# Mutating a nanobody against a Flavobacteriaceae GIN domain

Target, a GIN domain-containing protein from Flavobacteriaceae: MRSLNQEKDPEIYTNGDFKLHLVSERIRVTADNYSNFYLEGETGYLNLYIAAGDSRIEADKMRAGTVEIQHRGTNKLFVNPQEVLKGEIRSTGDVISINRPATVDIETFYTGRLYFQAP

Starting nanobody (VHH): QVQLVESGGGLVQAGGSLRLSCAASGSISGYNFMGWYRQAPGKQRELVATISSGGGTDYADSVKGRFTISRDNAKNTVYLQMNSLKPEDTAVYYCRHFLIIRGRYQIYWGQGTQVTVSS

Modelled complex:
């Protein structure tokens, strides 16, 4: 069994506003309530769980190999996937990807939509 | 499959320097991280330094300013320059690669190399 003590990944639980700069192989963010959260840096795998609420998450300056999302919120989610964007948009909040990676596997369940800012 | 070949460990007096190298064999593409972890007797393995394919770095607080990680992407080789060594740096140092292959991450470890710093 590979111990989490040997492969510590940042896990971020936020219900407030703040900005973080991180370089890590894997990052997990759980956002709740009404957060304005700004994430920048580099990661291989970014997992974003945005709970119901009005959190605005700007990770457009976080270069991520793979981005996996569960967007259950009503505000915007900005991401910068380099190779893969996958996951779910389950509520009204849109997801804005500043580039278009080679693999996109996003399901939408309500009115929120995925938009790309680059070709 | 990726195989990791480590070199550069050994015995050194406090205040001295060592340079660790780790070459990856096999085909490596996509967004990846290369790095070094260490484990002293009776302690958990801890991150020493990591570097992304894009050049972003992270260091343990205990080595900042003394250790420098670098990589040669053409050779798929990561280096750790360790200066101003202290007895507390004594540990087995492990090379680690974090790769994303077709949307799935893979983790490879070297066998480890002993670094011993005498007072």
């Amino acid at each position: 069994m590979r111990s989490l003590n040997q492969e510590k990944d940042p896990e971020i639980y936020t219900n407030g506003d703040f900005k973080l700069h991180l370089v890590s192989e894997r990052i997990r963010v759980t956002a709740d309530n009404y957060s304005n959260f700004y994430l920048e840096g580099e990661t291989g795998y970014l997992n974003l769980y945005i709970a119901a609420g009005d959190s605005r998450i700007e990770a457009d300056k976080m270069r991520a190999g793979t981005v996996e999302i569960q967007h259950r919120g009503t505000n915007k989610l900005f991401v910068n996937p380099q190779e893969v964007l996958k996951g779910e948009i389950r509520s009204t909040g849109d997801v804005i990807s500043i580039n278009r990676p080679a693999t996109v596997d996003i399901e939408t369940f309500y009115t929120g939509r995925l938009y790309f800012q680059a070709p | 499959q990726v195989q990791l070949v480590e070199s550069g460990g050994g015995l050194v007096q406090a205040g001295g320097s060592l340079r660790l190298s780790c070459a990856a064999s096999g085909s490596i593409s996509g967004y990846n991280f290369m790095g070094w972890y260490r484990q002293a007797p009776g302690k958990q393995r801890e991150l020493v330094a990591t570097i992304s394919s894009g050049g972003g770095t992270d260091y343990a607080d205990s080595v900042k300013g003394r250790f420098t990680i670098s990589r040669d992407n053409a050779k798929n080789t990561v280096y750790l320059q360790m200066n101003s060594l202290k007895p507390e740096d004594t540990a087995v140092y492990y090379c680690r690669h974090f790769l994303i292959i077709r949307g799935r991450y893979q983790i490879y470890w070297g066998q480890g190399t002993q670094v011993t710093v005498s007072s």

The site combines target strand residues V23, S24, R26, Y45, T66 and V84 with loop residues E25, E42, T43, G44, R63, A64, G65, Q82 and E83. It is largely polar, with several glutamates and two glycines. Numbering is sequential along each chain, not by an antibody scheme. All structures and binding effects here come from computation rather than measurement.

## 1. R96L

R96L, in CDR3, ranks far lower than the starting design. The arginine forms salt bridges with target E7 and E25, while the leucine variant has no reliable pose. Those charge pairs probably outweigh any repulsion from the nearby target R26.

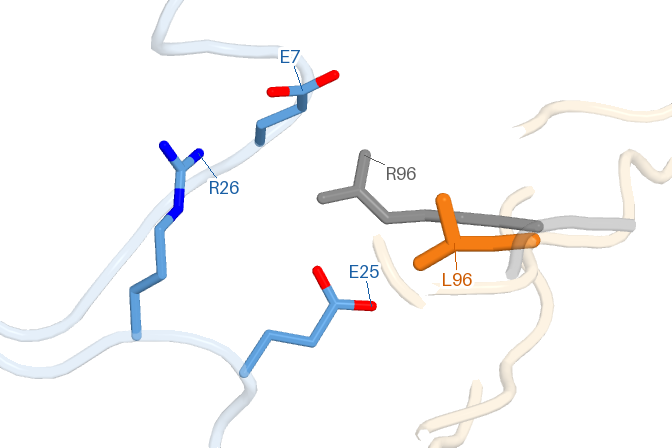
R96L overlaid on the earlier pose near target E7, E25 and R26, with the old side chain gray, the new one orange and target residues blue. Only one of the repeated predictions is pictured each time, with dashes for its possible hydrogen bonds; the text follows the consensus of the predictions, so the two can differ.

## 2. G56A

With G56A in CDR2, predicted affinity rises. The glycine's backbone hydrogen bond to target E42 gives way to alanine packing against V23 and E42. The added methyl plausibly helps by covering the nonpolar valine. This variant becomes the running best.

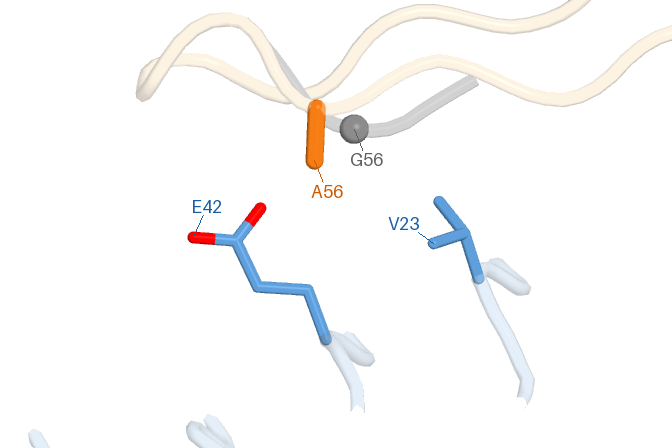
G56A beside target V23 and E42.

## 3. I107P

I107P, in CDR3, is predicted to be strongly deleterious. The isoleucine only grazes target E7 and R26, so lost contacts hardly explain why the variant finds no dependable pose. Proline may distort the backbone at the loop's base.

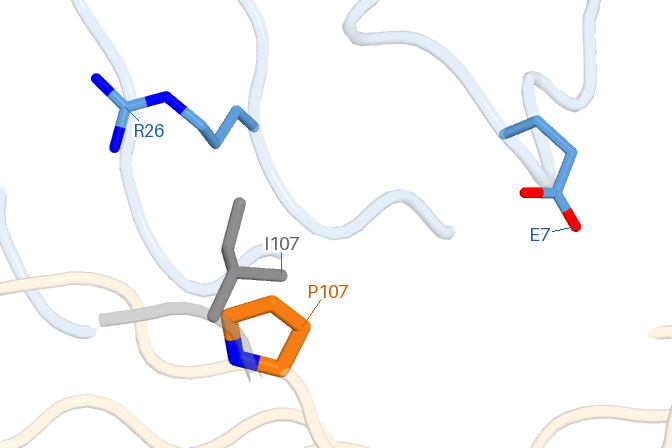
I107P near target E7 and R26.

## 4. S52K and G103F

S52K in CDR2 and G103F in CDR3 together rank far worse. In the running best, S52 hydrogen-bonds to target E42 and the G103 backbone to target K86. The variant's placement is uncertain. Either larger side chain could crowd a close polar contact.

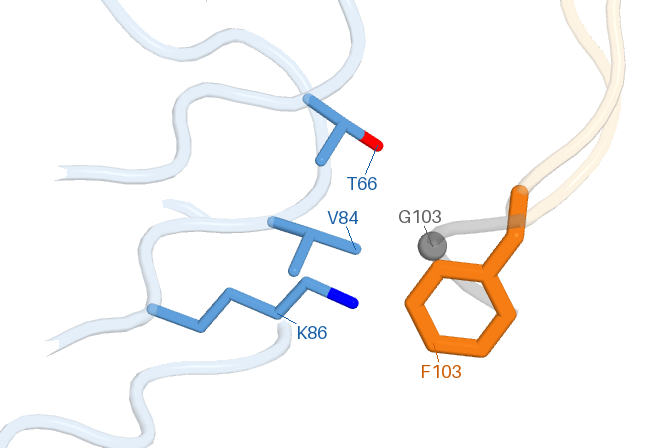
G103F with target T66, V84 and K86.

## 5. S52H and A56E

The CDR2 pair S52H and A56E comes out far behind in the prediction. It replaces the serine that bonds to target E42 and the alanine that rests on V23 and E42, and no clear pose emerges. Histidine may be too bulky, or the new glutamate may repel E42.

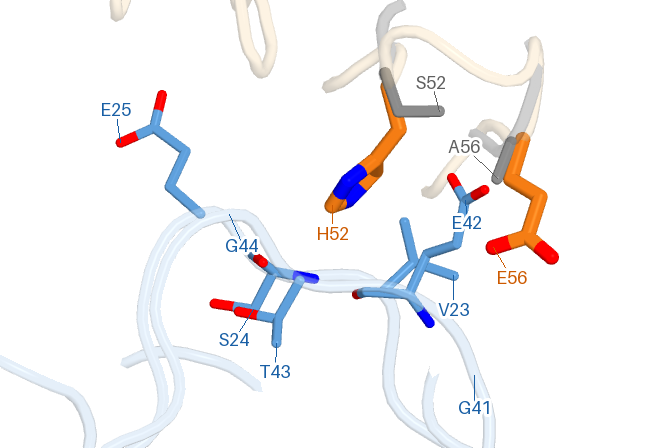
S52H and A56E overlaid on the earlier pose, around target V23, E25 and E42.

## 6. Y31N and Y105L

Predicted affinity falls sharply with Y31N in CDR1 and Y105L in CDR3. Binder Y31 lies across target T43, G44, G65 and Q82, hydrogen-bonding to E42 and, through backbone, to E83. Binder Y105 bonds to target R26 and leans on R26 and Y45. The variant cannot be placed reliably, perhaps because too much packing goes at once.

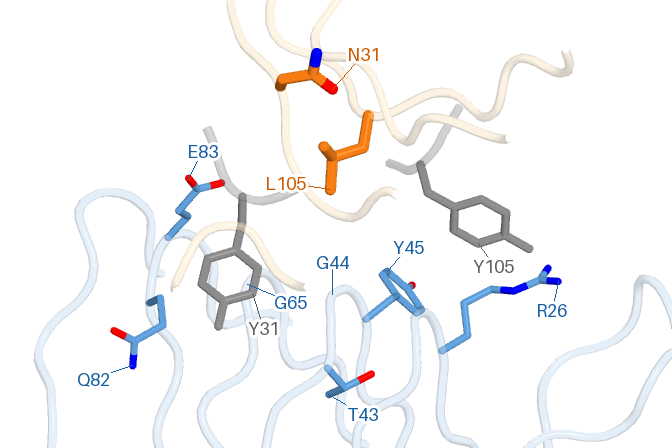
Y31N and Y105L overlaid on the earlier pose, near target R26, T43, Y45 and Q82.

## 7. F98H and I100P

F98H with I100P, both in CDR3, ranks much lower. F98 covers target E25, R26 and G44, and I100 sits against G44 and Y45. No trustworthy pose remains. A more polar ring could weaken packing, and proline could bend the loop, but the effects are not separated.

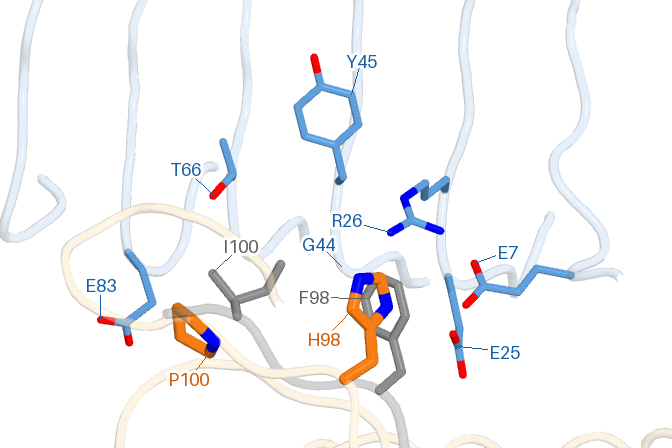
F98H and I100P near target E25, R26, G44 and Y45.

## 8. Y31V and I100L

Y31V with I100L ranks higher. Valine gives up the tyrosine's hydrogen bonds and packs against target E42, T43 and G65. Leucine meets E83, where isoleucine touched G44 and Y45.

The pose shifts: binder S53 and the G54 backbone gain hydrogen bonds to target E42, and binder Y105 reaches G44. Meanwhile, binder F33 leaves G44, A56 leaves E42 and D58 leaves V23. Better polar pairing around E42 may explain the gain, though neither mutation can be credited alone. Both are carried forward.

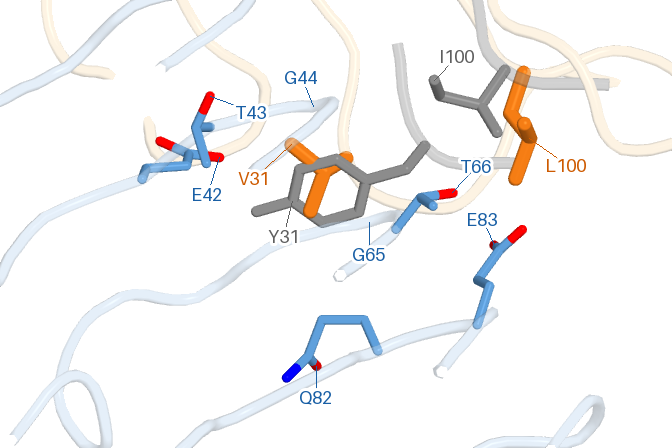
Y31V and I100L with target E42, T43, G44, G65 and E83.

## 9. V31I and Y105P

V31I and Y105P together come out ahead in the prediction. Isoleucine keeps target E42 and T43 and trades G65 for R63, A64 and Q82. Proline packs against R26 and Y45, whereas the tyrosine lay on G44 and G65 and bonded to the G44 backbone.

Binder F98 now covers G44, L100 reaches G65, and the G103 backbone bonds to T66. Removing the tyrosine may let CDR3 settle closer while isoleucine extends CDR1's reach. The pair joins the running best.

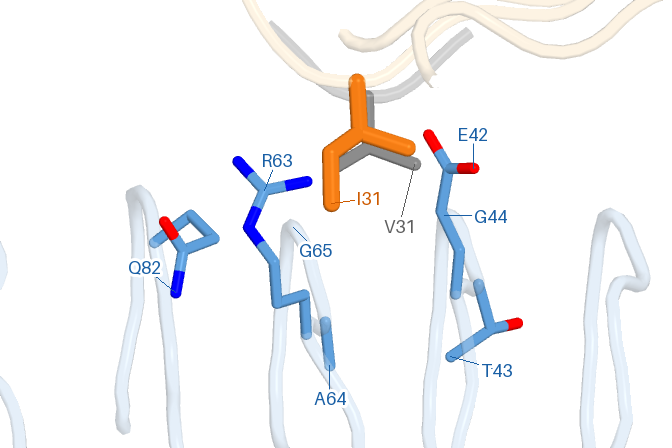
V31I among target E42, T43, R63, A64 and Q82.

## 10. G103Y

G103Y ranks far worse. The glycine's backbone hydrogen bond to target T66 is replaced by tyrosine packing against target V84 and T103. Framework Y37 gains a bond to target E7, but binder F98, L100 and P105 lose G44, E83 and Y45, respectively. The ring seems to dislodge CDR3, which would also fit the earlier variant containing G103F.

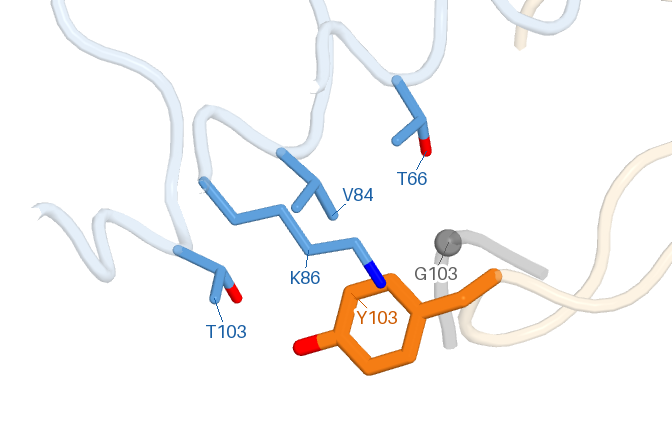
G103Y with target T66, V84, K86 and T103.

## 11. S29A and R96L

S29A in CDR1 combined with R96L is predicted to be highly deleterious. S29 only brushes target E83, while R96 makes a salt bridge with E25. The variant has no well-defined pose. R96L is the likelier cause, since it had the same effect alone.

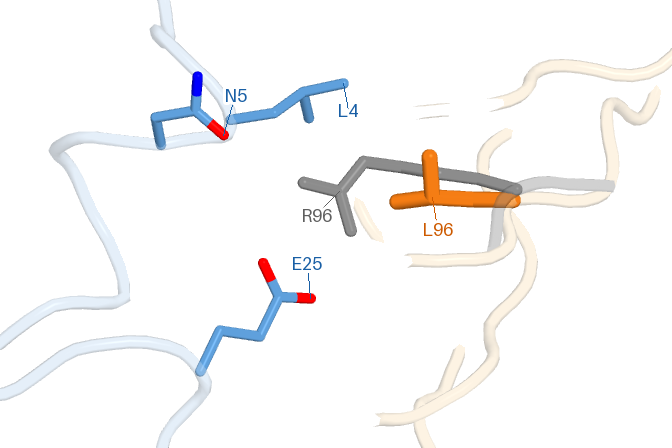
R96L overlaid on the earlier pose, with target L4, N5 and E25.

## 12. R104K

R104K, in CDR3, is predicted to be roughly neutral. Neither side chain keeps a steady contact with the target, and the positive charge is preserved, so little change is expected. The running best retains arginine.

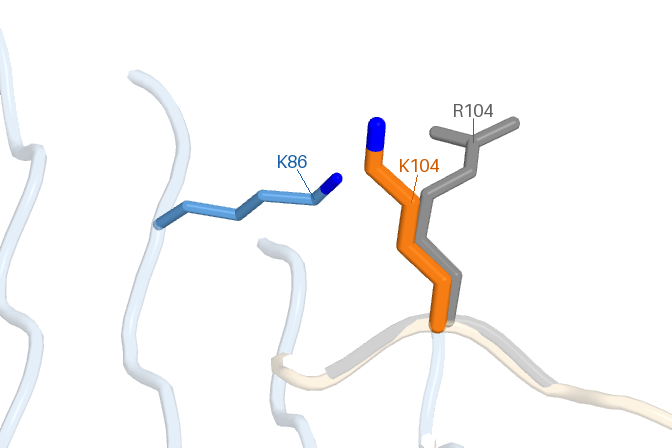
R104K and target K86.

## 13. S53K and R104G

With S53K in CDR2 and R104G, predicted affinity drops steeply. S53 hydrogen-bonds to target E42, R104 has no lasting contact, and the variant's pose is unresolved. Lysine complements glutamate in charge but may be too long here. Alternatively, glycine may loosen CDR3.

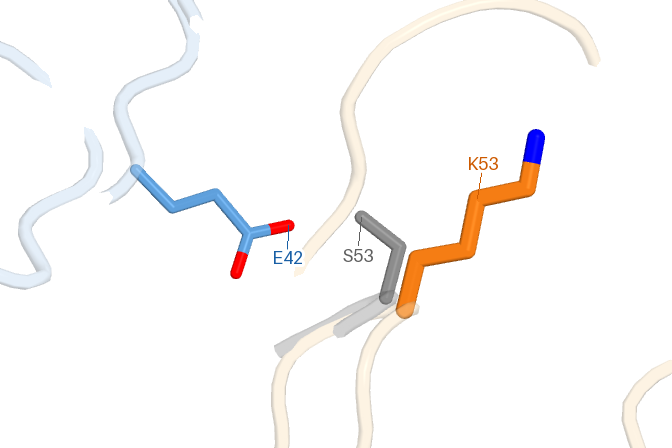
S53K overlaid on the earlier pose beside target E42.

## 14. F98R

F98R ranks much worse. Phenylalanine lies over target E25, R26 and G44. Arginine keeps E25 and forms a salt bridge with it, but brings a like charge close to R26. Binder I31 also loses T43, G103 its bond to T66, and P105 its contact with R26. An uncharged hydrophobic ring apparently suits this patch of mixed charge better.

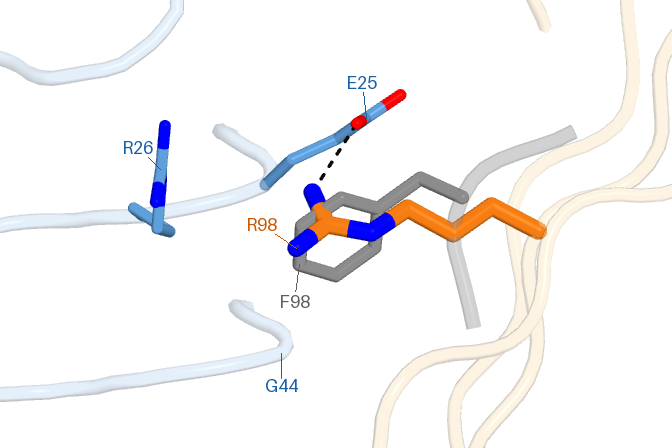
F98R against target E25, R26 and G44.

## 15. I31N and F33H

I31N with F33H, both in CDR1, comes out far behind in the prediction. I31 spans target E42, T43, R63, A64 and Q82, and F33 covers V23, S24, E25 and T43. The variant takes a different pose, with asparagine on E83 and histidine on Q82. The polar replacements seem unable to hold the earlier packing.

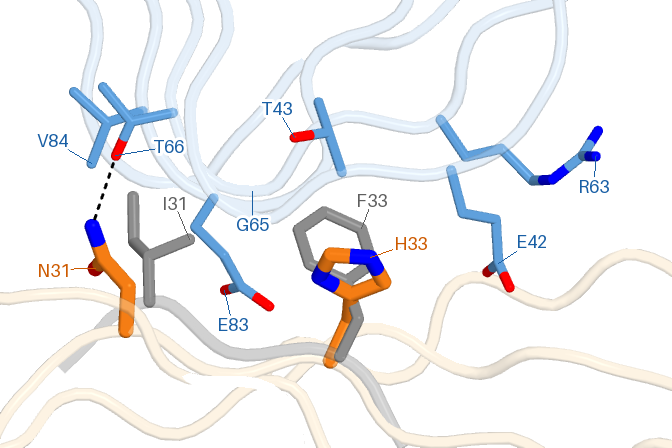
F33H and I31N, with the old binder overlaid on the new pose, near target E42, T43, R63 and E83.

## 16. I31H and F33N

I31H with F33N ranks far lower. The same hydrophobic contacts, from target V23 across to Q82, are at stake, and here no convincing pose appears. This again suggests that CDR1 needs nonpolar packing, without showing which position matters more.

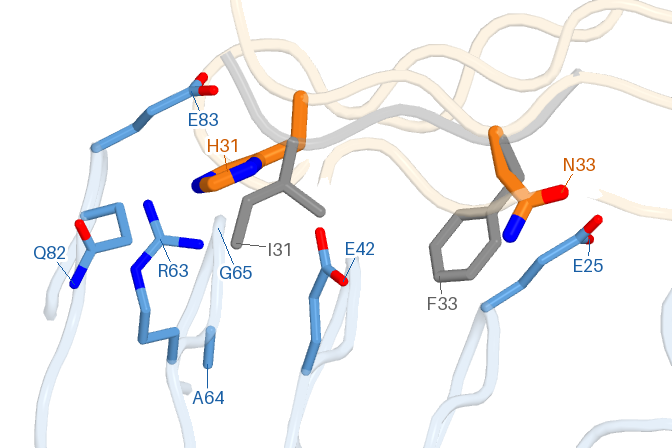
I31H and F33N overlaid on the earlier pose, near target E25, E42, R63 and Q82.

## The resulting design

The overall best is variant 9, carrying Y31I, G56A, I100L and Y105P. It ranks far higher than the start, and its interface is predicted with confidence.

Final sequence: QVQLVESGGGLVQAGGSLRLSCAASGSISGINFMGWYRQAPGKQRELVATISSGGATDYADSVKGRFTISRDNAKNTVYLQMNSLKPEDTAVYYCRHFLLIRGRPQIYWGQGTQVTVSS

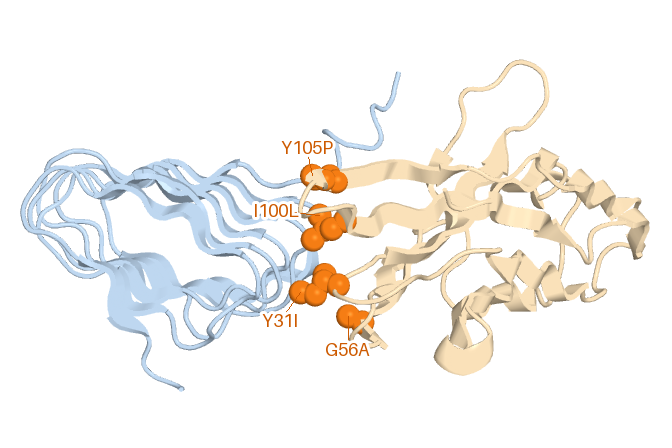
The final complex, with the target pale blue, the binder pale orange and side chains that differ from the start as orange spheres.

## What this target wants

The predictions favor hydrophobic packing held in place by polar contacts to two target glutamates. E42 takes hydrogen bonds from a compact CDR2, through S52, S53 and the G54 backbone, while a small A56 covers target V23. E25 pairs with binder R96, whose positive charge appears important.

In CDR1, the favored combination is an aliphatic I31, reaching from target E42 to Q82, and an aromatic F33 over V23 to E25 and T43. In CDR3, it is F98 over target E25, R26 and G44, L100 against G65 and E83, and P105 against R26 and Y45. Glycine at binder position 103 allows a backbone bond to target T66. Several of these preferences rest on paired mutations only.

The predictions argue against leucine at binder position 96, arginine at 98, an aromatic ring at 103 and proline at 107. Less certainly, because they were tested only in pairs, they also disfavor larger side chains at 52 and 53, glutamate at 56, proline at 100, and asparagine or histidine at 31 and 33.